An isoleucine on a β-strand sits at the center of this site, where the starting nanobody meets both its side chain and its backbone. The target is the large ribosomal subunit protein uL18c from the red algal class Florideophyceae. All structures and binding effects described here come from computation, and none has been measured.

Target sequence: MKKKIKVTIERPRLYVFKSNKHIYAQIIDDINCKILLSSSSISKELKNQIKSGANCQTAHIVGQNIAIKSKKHGINQIVFDRGQRPYHGRVQAVADAARQEGLIF

Starting nanobody (VHH): EVQLVESGGGLVQPGGSLTLSCAASGFTFSDYNMAWYRQAPGKKRELVAFINGVGGTNYMDSVKGRFTISRDNAKNSVYLQMNSLRAEDTAVYYCAAQLEDRTEPSWGQGTLVTVSS

In silico complex, binder last:
Amino acid sequence: MKKKIKVTIERPRLYVFKSNKHIYAQIIDDINCKILLSSSSISKELKNQIKSGANCQTAHIVGQNIAIKSKKHGINQIVFDRGQRPYHGRVQAVADAARQEGLIF
Amino acid sequence: EVQLVESGGGLVQPGGSLTLSCAASGFTFSDYNMAWYRQAPGKKRELVAFINGVGGTNYMDSVKGRFTISRDNAKNSVYLQMNSLRAEDTAVYYCAAQLEDRTEPSWGQGTLVTVSS
Repeated sequence: MKKKIKVTIERPRLYVFKSNKHIYAQIIDDINCKILLSSSSISKELKNQIKSGANCQTAHIVGQNIAIKSKKHGINQIVFDRGQRPYHGRVQAVADAARQEGLIF
Repeated sequence: EVQLVESGGGLVQPGGSLTLSCAASGFTFSDYNMAWYRQAPGKKRELVAFINGVGGTNYMDSVKGRFTISRDNAKNSVYLQMNSLRAEDTAVYYCAAQLEDRTEPSWGQGTLVTVSS
């Protein structure tokens, strides 16, 4: 994890990770040291929206879903954590979709 | 109701290995994300390893390459294989189960791992 991440209880971390076949997103509360919410390209609630596994369209859908869940739980602001990955491609698609859905970061 | 029972903790020398197990009951195991957390004396509980329903994993940086999380959905069990143990790995290790849209995990009782000469 990057050492520059400044999280609060009201502004948890959105962590994105991926494999060759799947994209995962987690909302992490670093203050209370737990995972709050998850979404992925294999989430049951996204079954009818995802046609193939690990492309940018799928990343957009995952980003949209995690943002919707976050807002339902009163989480409107986050710190984006791309890990060691560059900010482009699938990682960027998750972030762009989450912003479009109204998360502030 | 969600029930999680950890086992396999104990005293081990630096460089040694240990396997933790967590037996789960009272829920549809394959629907839950599973994780191991640990809490060292005087420190906050921290996520160690995470595994989703289809085997996707994530690890804290300090355990990458040394620890392996796995699950057996047929046996309703999750495991943590700990290799190359160090003194800083000494902690109570907790099994956790969590649905993707639920903000609070269900916790086990914990199992103590002590790494000491």

Numbering runs sequentially along each chain and follows no antibody scheme. The central isoleucine is target I35: binder L47 and F50 lie against it, and binder Y37 and Q98 hydrogen-bond to its backbone. The binder's CDR2 faces target F17, Y24 and I42, while CDR3 runs along target L36 to S38 and reaches the helical residues K69 and H73. In CDR1, D31 forms a salt bridge with target K44. Each variant makes two swaps in the binder and is compared with the running best, initially the starting design.

## Variant 1

Modelling places V54I+T103I level with the running best, which stays unchanged. In CDR2, I54 keeps the valine's contact with target I42 and adds H22 and Y24. In CDR3, I103 covers target L36, L37 and H73, as threonine does. Binder E100 loses its salt bridge with target K69, which may offset the added packing.

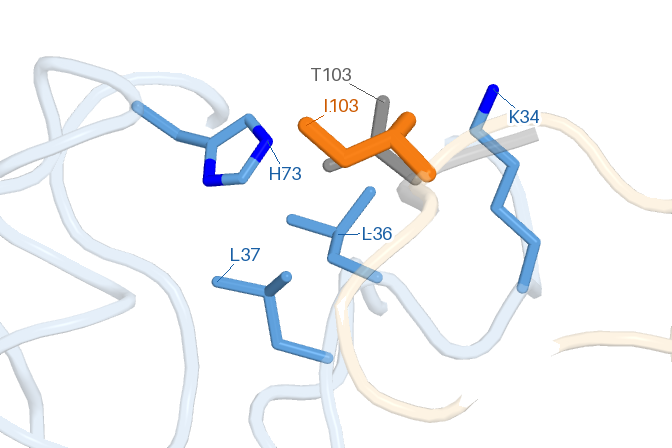
T103I beside target L36, L37 and H73, with the old side chain gray, the new one orange and target residues blue. Each close-up shows one of several predicted models, with close polar atoms joined by dashes; the text goes by what most predictions agree on, which may be fewer bonds.

## Variant 2

For Q98W+E100Y, the computed verdict is detrimental. In the running best, Q98 bonds to the backbone of target I35, while E100 pairs backbones with target S38, hydrogen-bonds to S43 and forms a salt bridge with K69. The variant has no reliable pose, but two large aromatics plausibly fit this polar network poorly.

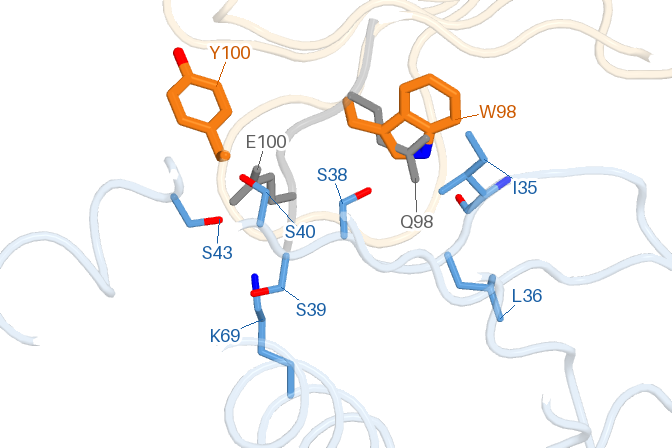
Q98W+E100Y laid onto the earlier pose, near target I35, S38, S43 and K69.

## Variant 3

G56A+T103I gives a predicted gain of affinity and becomes the running best. In CDR2, G56 only grazes target Y24, whereas the alanine methyl rests against it. I103 keeps the threonine's partners while offering target L36 and L37 a fully nonpolar side chain. Both swaps make chemical sense, though neither is tried alone.

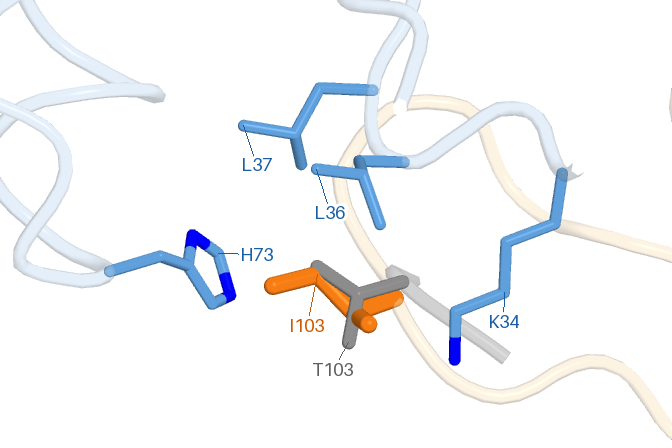
T103I among target K34, L36, L37 and H73.

## Variant 4

N52M+I103L is expected to come out ahead of the running best, and both swaps are carried forward. N52 in CDR2 now only brushes target Y24 and I42, but the longer methionine packs against Y24, a common pairing of thioether and aromatic ring. L103 retains the isoleucine's contacts, and binder A56 gains target F17. The new contacts point to CDR2, although leucine may also contribute.

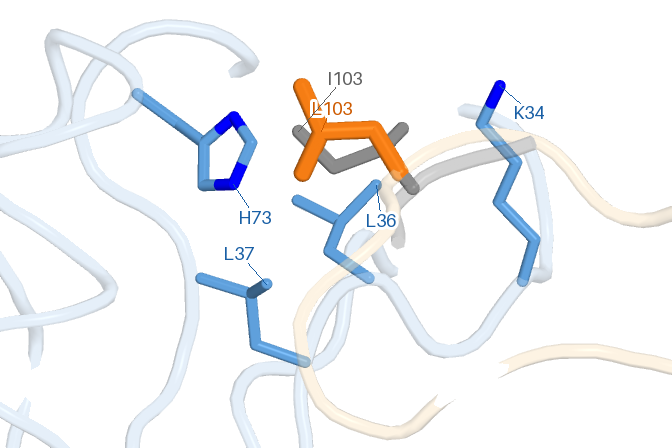
I103L beside target L36, L37 and H73.

## Variant 5

With N33D+E100M, the binder is predicted to bind far worse. D33 in CDR1 preserves the asparagine's hydrogen bond to target S38, but M100 gives up the glutamate's links to target S38, S43 and K69. Binder Q98 and D101 also lose contacts with target I35 and K69, respectively, suggesting that the disturbance spreads along CDR3.

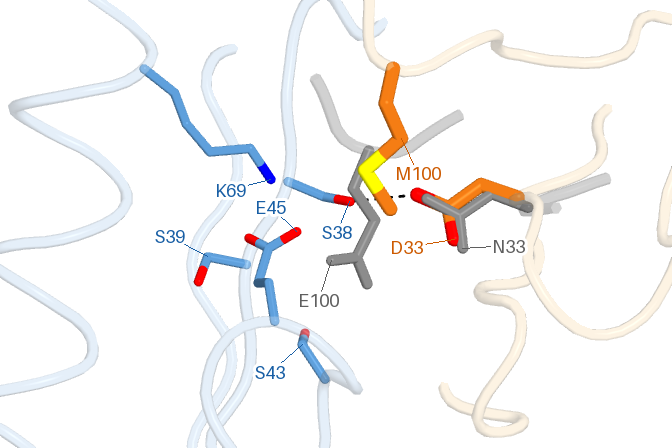
N33D+E100M with target S38, S43, E45 and K69.

## Variant 6

The calculations put N33Y+F50R far below the running best. The swaps replace a small hydrogen-bond partner of target S38 with a bulky ring, and the aromatic cover of target I35 with a charge. Either could be disruptive, but no trustworthy pose emerges to distinguish them.

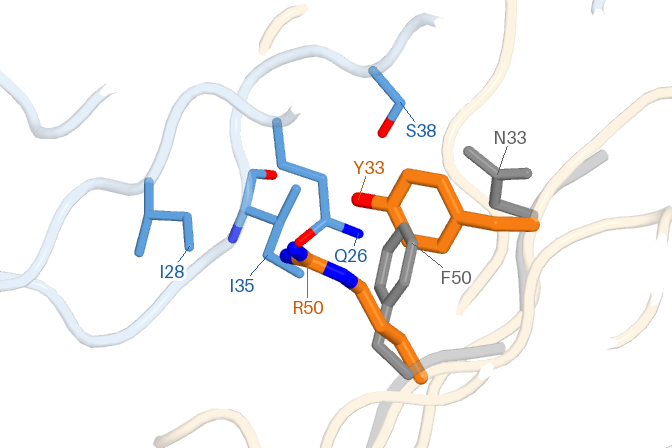
N33Y+F50R laid onto the earlier pose, near target Q26, I28, I35 and S38.

## Variant 7

Q98F+D101G is predicted to be strongly detrimental. In the running best, Q98 bonds to the backbone of target I35 and L36, and D101 lies against target K69 while its backbone bonds to H73. The variant cannot be placed with confidence. Phenylalanine lacks the glutamine's amide, and glycine may loosen CDR3.

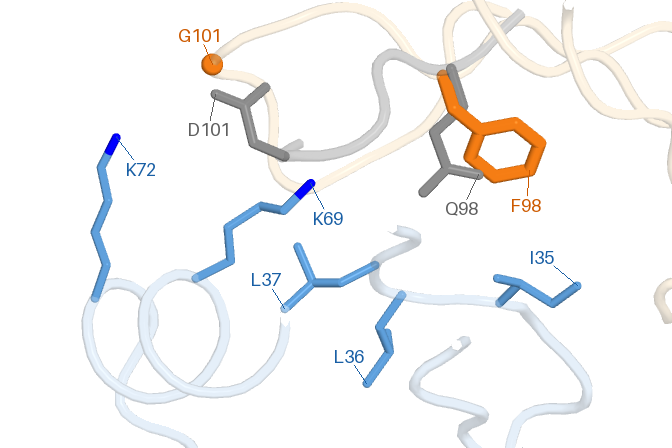
Q98F+D101G laid onto the earlier pose, near target I35, L36 and K69.

## Variant 8

For N58G+L103F, the predicted outcome is a large loss of affinity. Glycine removes the CDR2 hydrogen bond from N58 to target Q26. F103 keeps the leucine's partners and adds target I75, and binder F50 gains target F17 and Q26. However, binder Q98 loses its bond to target L36, and D101 leaves target K69. The extra packing apparently fails to compensate.

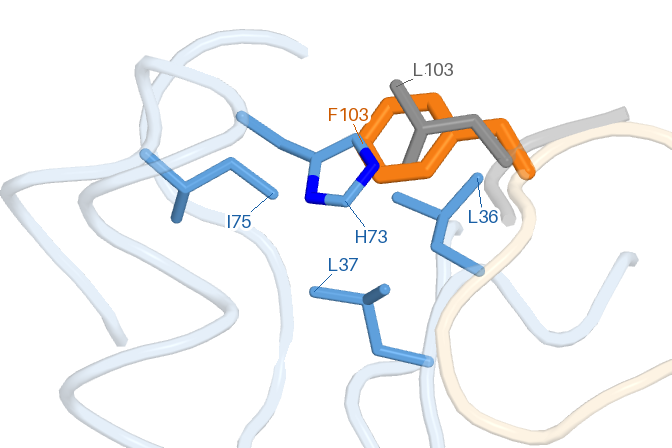
L103F among target L36, L37, H73 and I75.

## Variant 9

V54H+E100I is expected to fall far behind the running best. Histidine puts a polar ring where valine meets target Y24 and I42, and isoleucine cannot reproduce the glutamate's side-chain bonds to target S43 and K69. The pose is uncertain, so these remain possible causes only.

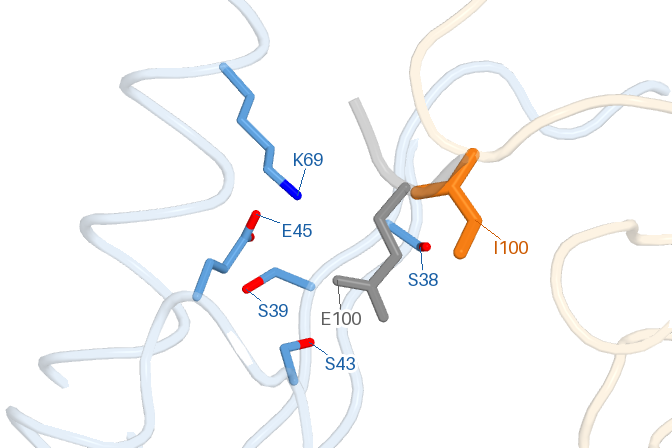
E100I with target S38, S43, E45 and K69.

## Variant 10

If M52E+L103R is made, predicted binding becomes much weaker. Both swaps put charge on packing positions, one facing target Y24 and the other target L36, L37 and H73. No dependable complex is obtained, but the cost of stripping water from these charges is a reasonable explanation.

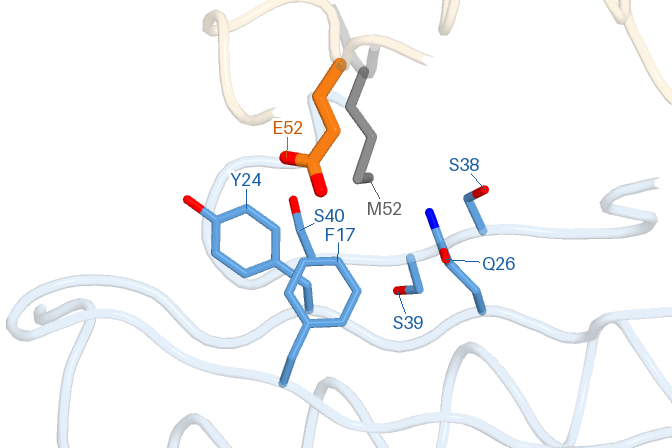
M52E laid onto the earlier pose, near target F17, Y24, Q26 and S38.

## Variant 11

Modelling ranks V54D+L103I about level with the running best, so neither swap is kept. D54 retains the valine's packing against target Y24 and I42 and adds a hydrogen bond to Y24, which may help accommodate its charge. I103 has the same partners as leucine, while binder A56 loses target F17.

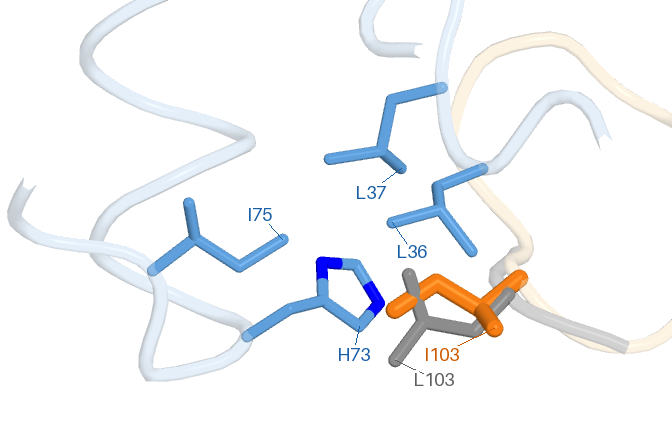
L103I beside target L36, L37, H73 and I75.

## Variant 12

The computed verdict on N58Y+E100W is strongly detrimental. Position 58 trades target Q26 for R13, Y15, I28 and D30, and W100 replaces the glutamate's polar bonds with broad packing around target Y24 and S38. The binder shifts, and its D31, N33 and Y37 lose contacts with target K44, S38 and K34, respectively. The large rings seem to find new partners at the expense of the original fit.

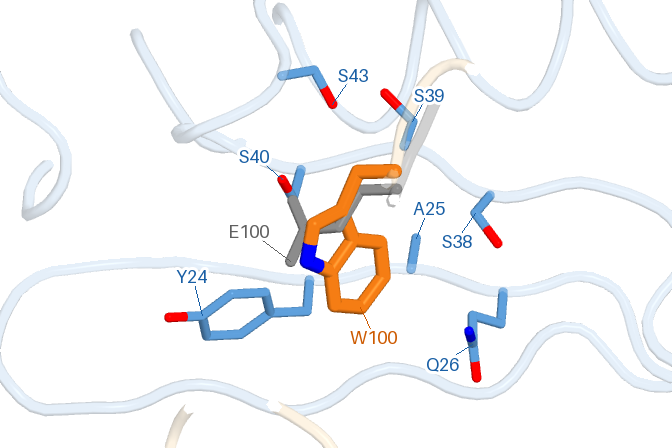
E100W with the old binder laid onto the new pose, near target Y24, Q26, S38 and S43.

## Variant 13

Q98I+L103T brings a large predicted loss of affinity. Isoleucine has no amide to offer the backbone of target I35 and L36, and threonine presents less nonpolar surface than leucine to target L36 and L37. The pose is unresolved. Because the starting design accommodates T103, suspicion falls more on Q98I.

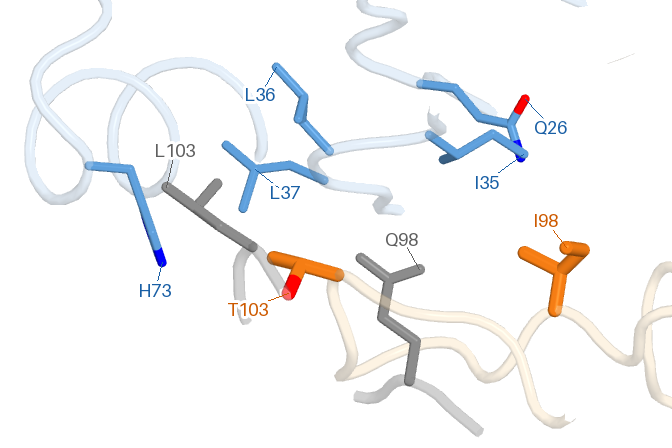
Q98I+L103T with target I35, L36, L37 and H73.

## Variant 14

A56I+Q98F is expected to trail the running best by a wide margin. Isoleucine may be too bulky where alanine fits against target F17 and Y24, and phenylalanine again removes the glutamine that bonds to the target strand. Without a credible pose, the two effects cannot be separated.

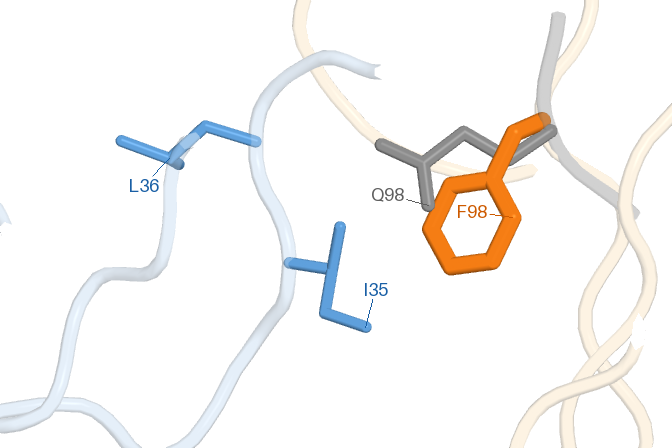
Q98F laid onto the earlier pose, beside target I35 and L36.

## Variant 15

With R102I+L103Y, the modelled binding is far worse. R102 in CDR3 hardly meets the target, so its contacts explain little, and the variant has no convincing placement. Tyrosine may be too large or too polar for the leucine's seat on target L36, L37 and H73.

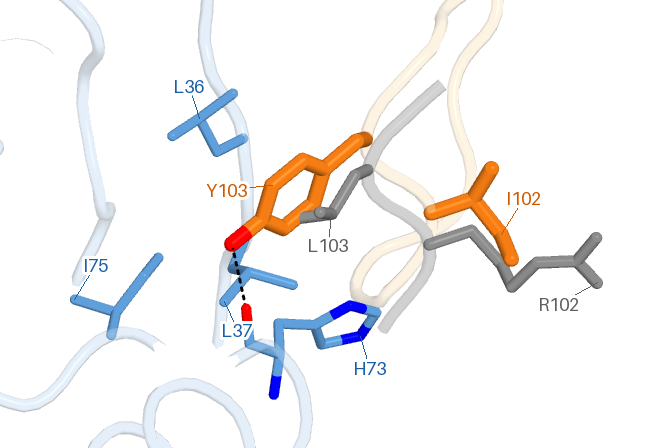
R102I+L103Y near target L36, L37, H73 and I75.

## Variant 16

The calculations place M52F+L103I above the running best, which it replaces. Where methionine packs against target Y24 alone, F52 reaches F17, Y24, Q26 and S38. Binder Y37 regains its bond to the target I35 backbone, while binder N33 loses its bond to target S38. I103 keeps the same partners and also appears in the neutral variant 11, so the ring's fit among target aromatics is the likelier, though unproven, cause.

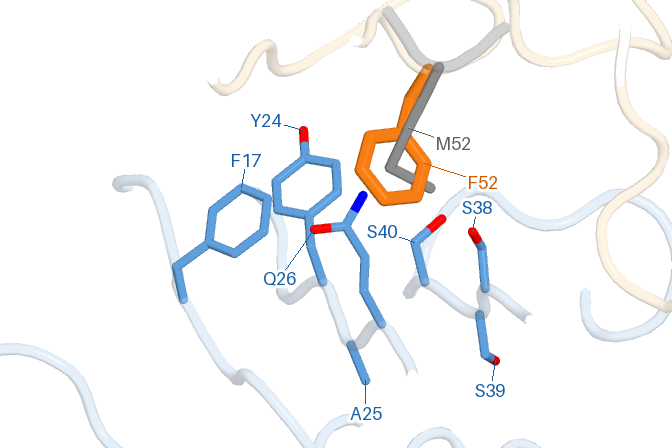
M52F among target F17, Y24, Q26 and S38.

## Variant 17

F52K+I103M is computed to be strongly detrimental. Lysine replaces the ring lying against target F17 and Y24 with a flexible, charged chain, and methionine replaces the branched side chain on target L36 and L37. Lost aromatic packing is a plausible cause, but the pose is too uncertain to confirm it.

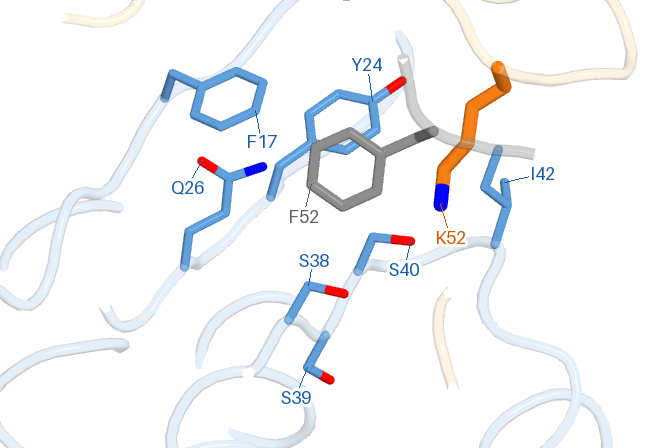
F52K with target F17, Y24, Q26 and S38.

## Variant 18

The predicted result of D31Y+D101H is a large drop in affinity. Y31 still touches target K44 but forms no salt bridge. H101 only skims target K69 and H73, losing the aspartate's packing and backbone hydrogen bond. Both swaps remove an acid beside a target lysine, which suggests that charge complementarity matters here.

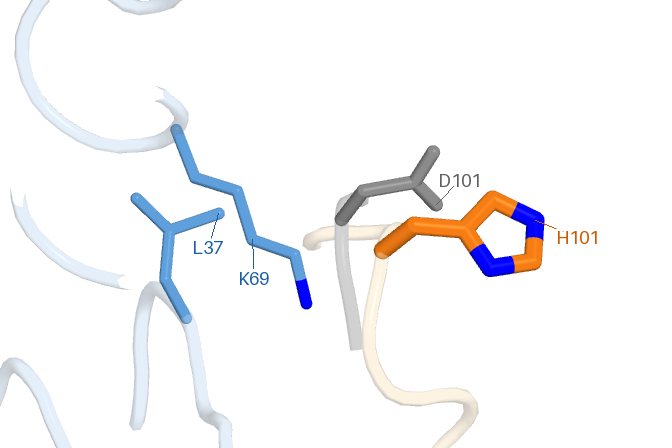
D101H beside target L37 and K69.

## Variant 19

Q98Y+R102L is expected to come out behind the running best. Y98 packs against target I35 and bonds to its backbone, but lacks the glutamine's bond to target L36. L102, like arginine, stays peripheral. Binder N33 recovers its bond to target S38, while binder E100 loses both packing and backbone pairing there, possibly because the ring displaces CDR3.

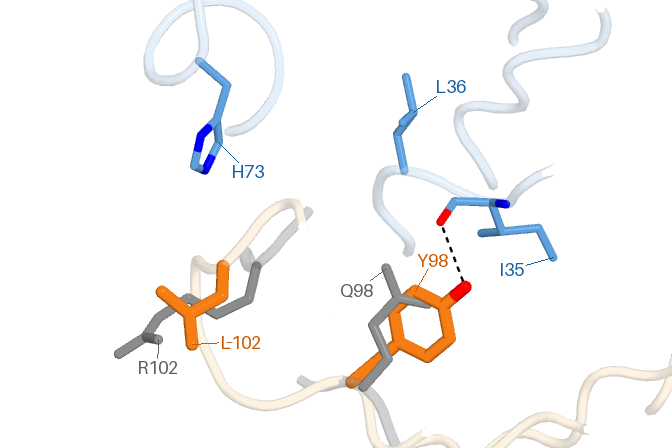
Q98Y+R102L with target I35, L36 and H73.

## The overall best and the target's preferences

Variant 16 is the overall best, differing from the start by N52F+G56A+T103I. It ranks far above the start in the predictions, and its modelled interface is moderately confident.

Final sequence: EVQLVESGGGLVQPGGSLTLSCAASGFTFSDYNMAWYRQAPGKKRELVAFIFGVGATNYMDSVKGRFTISRDNAKNSVYLQMNSLRAEDTAVYYCAAQLEDRIEPSWGQGTLVTVSS

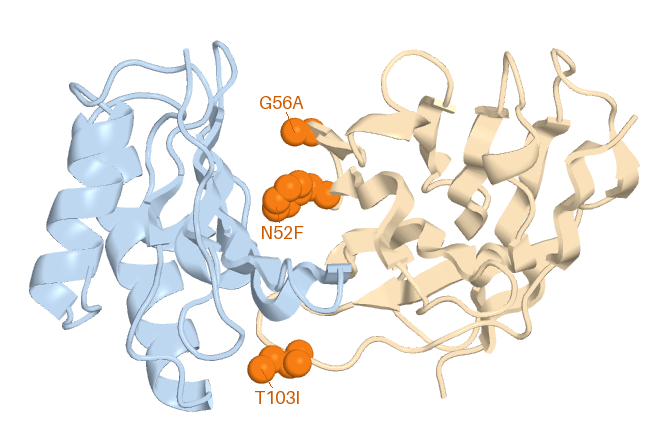
The whole final complex, with the target pale blue, the binder pale orange and side chains that differ from the start as orange spheres.

The predictions favor a polar hold on the target strand from I35 to S38, flanked by closely fitted nonpolar packing. Since all swaps come in pairs, preferences at single positions are inferred. Binder Q98 and Y37 bond to the strand's backbone, E100 engages target S38 and S43, and binder L47 and F50 cover target I35. Nearby, the predictions favor keeping binder N58 for its bond to target Q26, and the acidic binder D31 and D101 beside target K44 and K69.

On the target's F17 and Y24 surface, the favored binder residues are phenylalanine at 52 and a small alanine at 56, while 54 appears to tolerate valine, isoleucine or aspartate. Against target L36, L37 and H73, position 103 fares best with isoleucine or leucine. The changes to avoid are aromatic or aliphatic replacements of Q98 or E100, charges at 50, 52 or 103, and rings at 103: every variant containing one is predicted to bind worse, even when it makes new contacts.